User: A tyrosine on a loop is the only aromatic residue at an otherwise largely helical site on the phage replisome organizer N-terminal domain-containing protein from Phascolarctobacterium. I want to see how replacements affect a nanobody against this site.

The target is: MKDEKIHLVLHPDFFKQLKVKKMLRLPYGDKYLVIYIKMMLLAGKNDGYLKYDCKQEEFVEYLSLDLDESTNMVAEVLTFLLTNELAETHGKTAYLNGATYIGDNICSKETENKQ

The starting nanobody is: QVQLVESGGGLVQAGGSLRLSCTASGRISSRYVSAWFRQAPGKEREFLATVLSDDTVLYYMDSVKGRFTISRDKGKNTVYLQMDSLKPEDTAVYYCTATPIGPNGEEYWGQGTQVTVSS

Model: That tyrosine is target Y28. Numbering runs sequentially along each chain, without an antibody scheme. All structures and outcomes here are a structural model's predictions, plausible but untested. Each mutant is compared with the current lead, initially the starting nanobody.

User: Nanobody V33 in CDR1 and T99 in CDR3 both rest against target T83. Is V33->A/T99->Y predicted to compromise recognition?

Model: Yes, predicted recognition suffers, and the mutant has no reliable placement on the target. Alanine may leave a gap or tyrosine may crowd T83, but the two effects cannot be separated. Neither is kept.

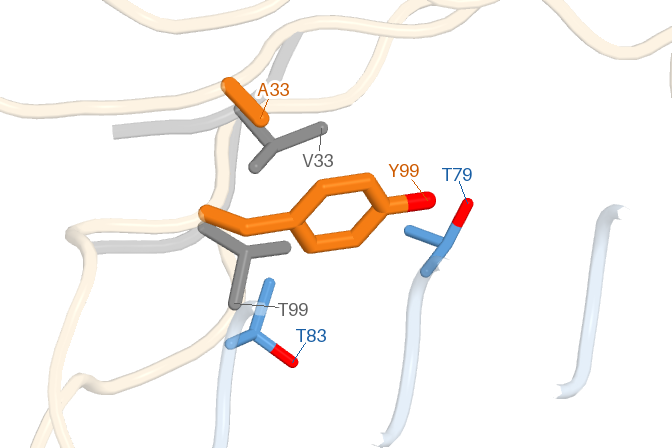
V33->A/T99->Y is overlaid on the earlier pose near target T79 and T83, with old side chains gray, new ones orange and target residues blue. Each close-up shows one of several predicted models, with close polar atoms joined by dashes; the text follows the consensus of the predictions, so the two can differ.

User: S30 in CDR1 makes no lasting contact with the target. What is the predicted binding consequence of S30->D?

Model: Improvement. The aspartate makes no lasting contact either, so the contacts do not explain the gain. This mutant becomes the current lead.

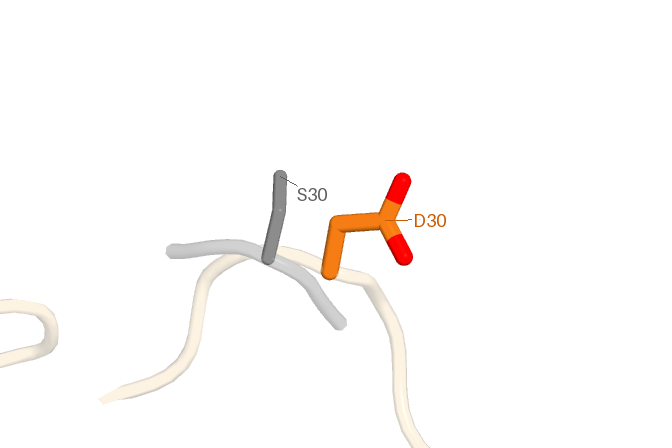
S30->D is shown with no target residue close enough to draw.

User: L58 in CDR2 lies against target V60 and L78, while P103 in CDR3 grazes target E85. If the current lead acquires L58->V/P103->S, which way is binding expected to move?

Model: Sharply downward, with no dependable pose, so both are discarded. Valine may be too short for that hydrophobic patch, and serine may loosen a loop that proline stiffens. Either could be responsible.

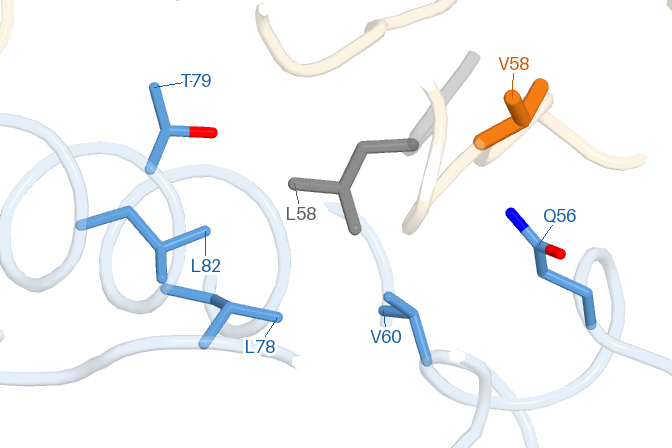
L58->V is shown beside target V60 and L78, with Q56, T79 and L82 nearby.

User: In CDR3, T99 sits against target T83 and P100 just brushes it. Assume T99->S/P100->I is introduced. Is binding predicted to drop?

Model: No, it is predicted to rise, and the pair joins the current lead. Both positions touch T83 much as before, while nanobody V33 loses its packing with T83 and framework E44 its packing with Y28. The loop may settle more comfortably, but the contacts give no clear reason, and neither replacement can be credited alone.

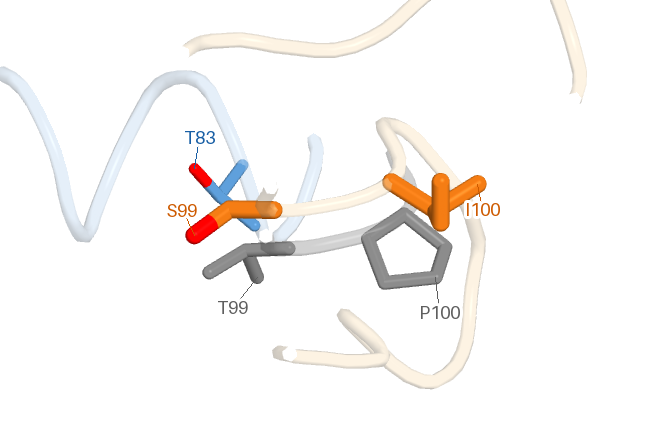
T99->S/P100->I is shown next to target T83.

User: G102 in CDR3 forms a backbone-to-backbone hydrogen bond with target T83, and P103 lightly touches target K19 and E85. Does G102->N/P103->D compromise predicted recognition?

Model: Yes, severely, and no convincing complex emerges. Glycine permits backbone angles that most residues resist, while proline restricts them, so losing either could distort this turn. The aspartate might also be repelled by E85. The current lead stays.

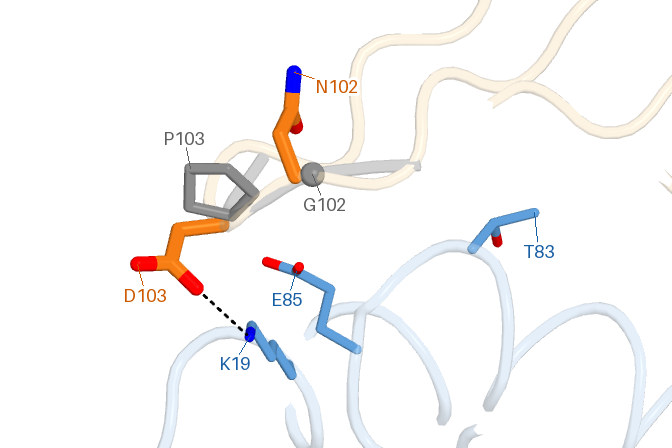
G102->N/P103->D is shown among target K19, T83 and E85.

User: Y59 in CDR2 lies across target T71, N72 and A75 and hydrogen-bonds to N72. What verdict describes predicted binding after Y59->L?

Model: Decline. It is a large one, leaving the pose uncertain, and leucine is not adopted. It is hydrophobic but has neither a flat ring nor a hydroxyl, which suggests that this partly polar helix surface needs broad coverage, hydrogen bonding or both.

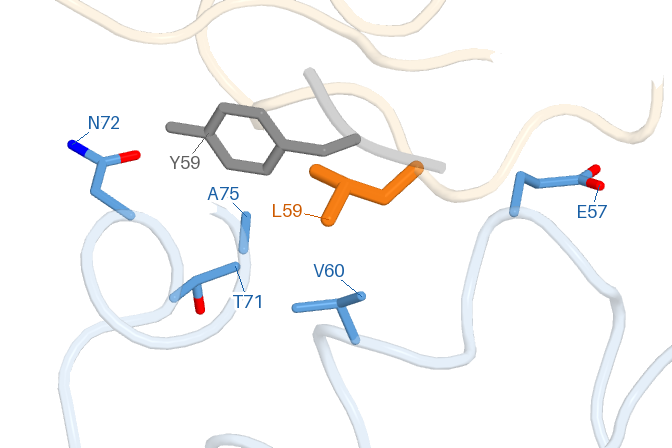
Y59->L is shown near target T71, N72 and A75.

User: L52 in CDR2 leans on target L82. Where would predicted binding go if the current lead took on L52->T?

Model: Downward, so L52 stays. Threonine only skims target L82 and T89, and nanobody E44 loses its hydrogen bond to Y28. A shorter, more polar side chain probably covers the target's leucine less well.

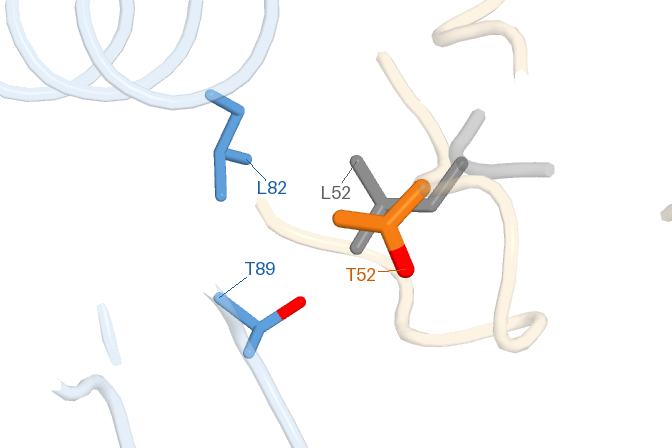
L52->T is shown facing target L82 and T89.

User: I101 in CDR3 makes light contact with target L82, T83 and E85. Suppose I101->P is made. Is a drop in binding predicted?

Model: Yes, a steep one, with no trustworthy pose, and the mutant is set aside. Since the side-chain contacts are slight, the backbone is the likelier cause. Proline restricts it and removes an amide hydrogen right beside G102, which bonds to target T83.

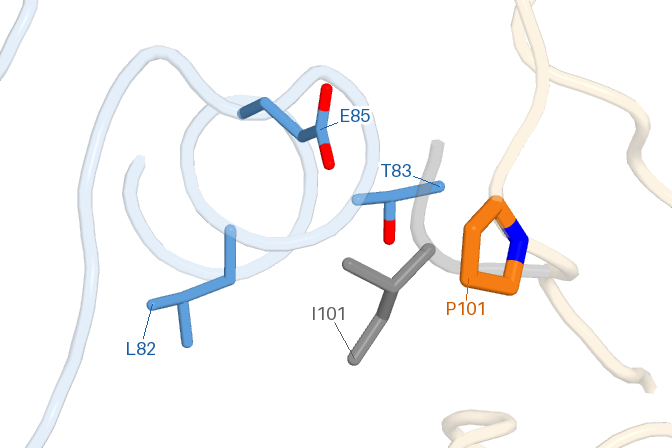
I101->P is overlaid on the earlier pose beside target L82, T83 and E85.

User: R31 in CDR1 forms a salt bridge with target E85, and I101 still grazes L82, T83 and E85. Would R31->K/I101->V compromise recognition in the model?

Model: No, predicted recognition is about the same, and the current lead is unchanged. Lysine holds no stable contact, valine keeps the light touches of isoleucine, and nanobody V33 regains its packing against T83. The salt bridge seems dispensable here, although the regained contact could offset its loss.

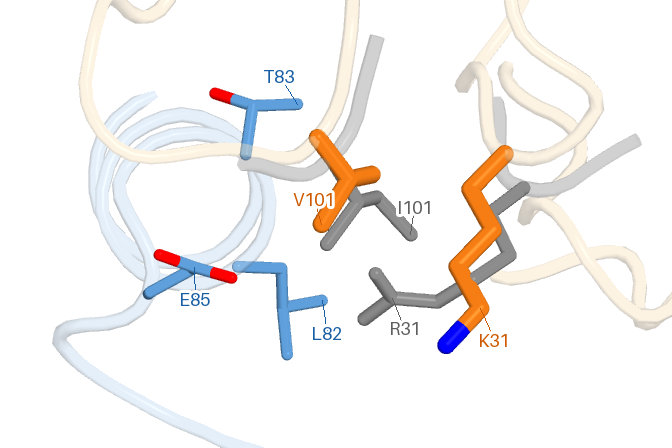
R31->K/I101->V is shown with target L82, T83 and E85.

User: With R31 bridging to target E85 and L58 against target V60 and L78, how would you sum up predicted binding for R31->K/L58->R?

Model: Decline. The loss is large, the nanobody finds no settled position, and the pair is dropped. R31->K is tolerated in the previous mutant, so suspicion falls on the arginine, which would bring a charge onto a hydrophobic patch.

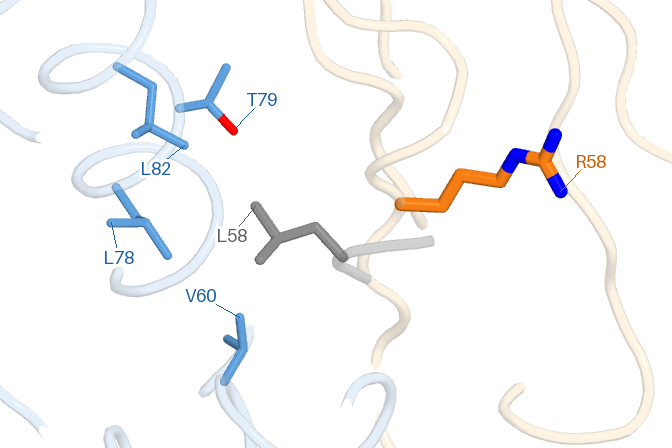
L58->R is shown near target V60, L78, T79 and L82.

User: T50 in CDR2 just reaches target T79, and L58 covers V60 and L78. In which direction would T50->S/L58->I move predicted binding?

Model: Far downward, without a credible pose, so neither is retained. Isoleucine is as large as leucine but branches closer to the backbone, so the patch may be selective for shape. Every replacement of L58 so far comes with a second change, however, and losing the methyl group of T50 could matter too.

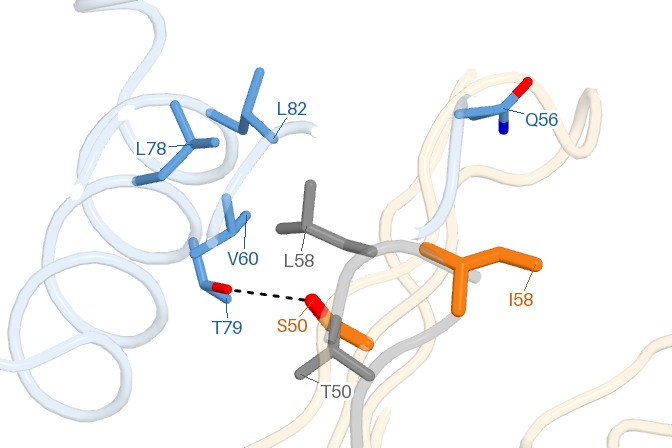
T50->S/L58->I is shown with target V60, L78, T79 and L82.

User: N104 in CDR3 hydrogen-bonds through its backbone to target K22. Assuming N104->I, is binding predicted to fall?

Model: No, it is predicted to strengthen, making this the current lead. Isoleucine nestles against target L18 and no longer shows the K22 bond, while nanobody G105 gains a backbone hydrogen bond to target N84. The likely benefit is a hydrophobic partner for L18, perhaps with better seating of the loop.

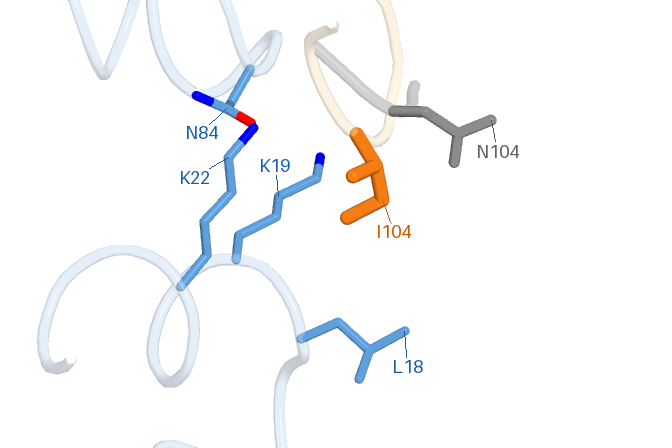
N104->I is shown among target L18, K19, K22 and N84.

User: L52 contacts target L82, and Y59 spans target T71, N72 and A75, with its hydrogen bond to N72. Is recognition expected to suffer with L52->H/Y59->R?

Model: Yes, heavily. The model cannot place this mutant with any certainty, and the current lead stands. Histidine is a polar partner for L82, and arginine lacks the aromatic ring. Both positions also fare poorly when replaced singly, so both may contribute.

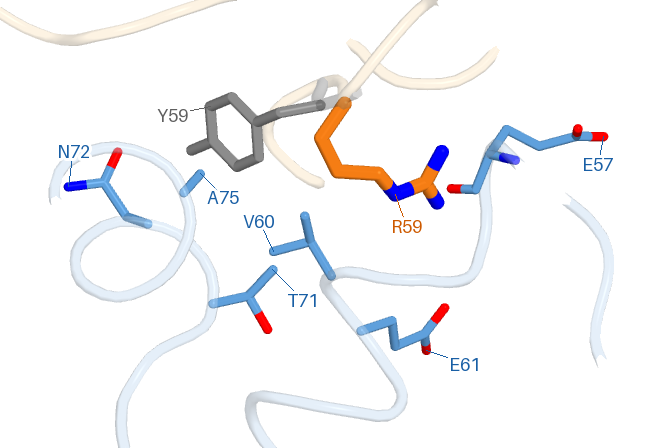
Y59->R is overlaid on the earlier pose near target E57, V60, E61, T71, N72 and A75.

User: The backbone of G105 in CDR3 hydrogen-bonds to target K22 and N84. Give me a verdict on the predicted effect of G105->Q on binding.

Model: Decline. It is severe, with no well-defined pose, so glycine remains. Those bonds probably require a close approach or a backbone shape that glutamine cannot manage.

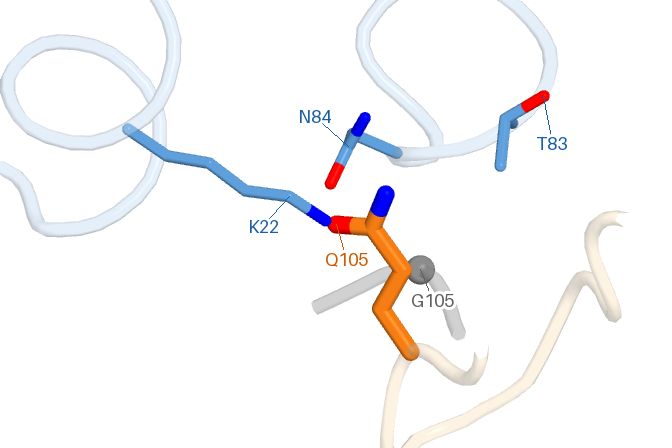
G105->Q is overlaid on the earlier pose by target K22, T83 and N84.

User: V33 now only brushes target T79 and T83, and E107 in CDR3 has no consistent contact. If the current lead gains V33->I/E107->T, where is binding expected to head?

Model: Upward, and both are carried forward. I33 fits against target T79 and L82, while T107 lightly touches T83. Isoleucine's extra carbon plausibly fills space along the helix, though removing the glutamate's charge may also help, and neither is tested alone.

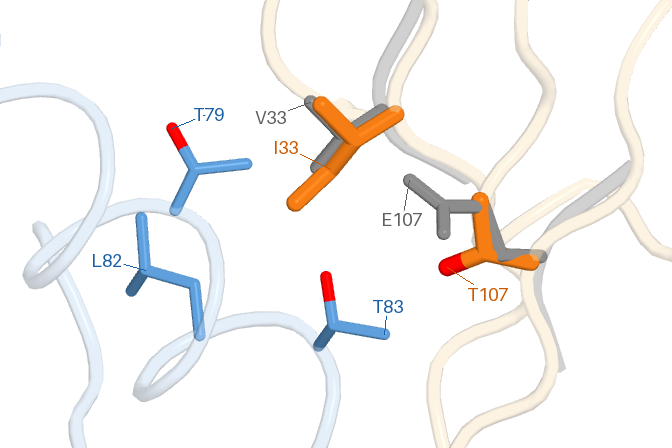
V33->I/E107->T is shown against target T79, L82 and T83.

User: I33 sits against target T79 and L82. Assume I33->K is introduced. Is binding predicted to weaken?

Model: Yes, greatly, and no reliable pose remains, so I33 stays. Lysine would probably bury a charge against an uncharged stretch of helix that suits a branched hydrophobic side chain.

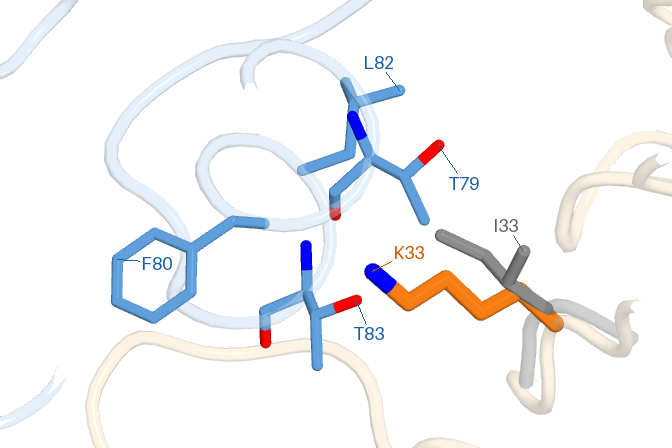
I33->K is overlaid on the earlier pose near target T79, F80, L82 and T83.

User: Which design comes out best overall?

Model: The one carrying S30->D/V33->I/T99->S/P100->I/N104->I/E107->T. It is predicted to bind far better than the starting nanobody, with a confidently modelled interface.

Its sequence is: QVQLVESGGGLVQAGGSLRLSCTASGRISDRYISAWFRQAPGKEREFLATVLSDDTVLYYMDSVKGRFTISRDKGKNTVYLQMDSLKPEDTAVYYCTASIIGPIGETYWGQGTQVTVSS

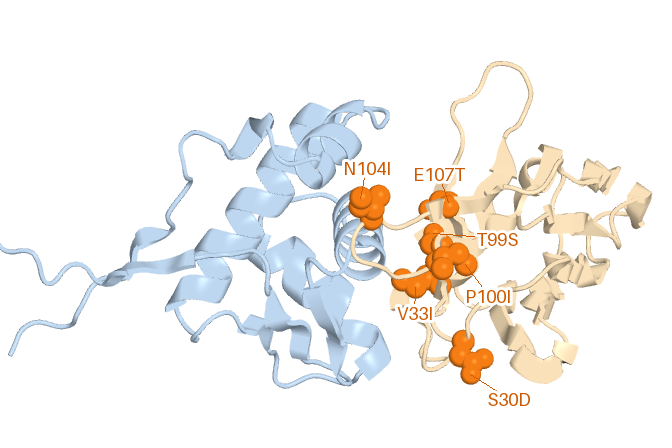
The final complex has the target in pale blue, the nanobody in pale orange and the side chains that differ from the start as orange spheres.

User: What does this target want from a binder?

Model: The predictions favor hydrophobic side chains along its helices: isoleucine at nanobody position 33 for target T79 and L82, leucine at 52 for L82 and T89, leucine at 58 for V60 and L78, and isoleucine at 104 for L18. They favor tyrosine at 59 to cover T71, N72 and A75 and hydrogen-bond to N72. Framework F47 adds packing against target A75 and E76, and E44 bonds to Y28, though neither is varied.

In CDR3, they favor a small residue at 99, isoleucine or valine at 101, and keeping G102, P103 and G105, whose backbones bond to target T83, K19, and K22 and N84, respectively. The salt bridge from nanobody R31 to target E85 appears less important.

They argue against a positive charge at 33 or 58, polar residues at 52, losing the tyrosine at 59, proline at 101 and side chains on those glycines. At 58 even close relatives of leucine look risky, although that evidence, like that for 99, 102 and 103, comes only from paired replacements.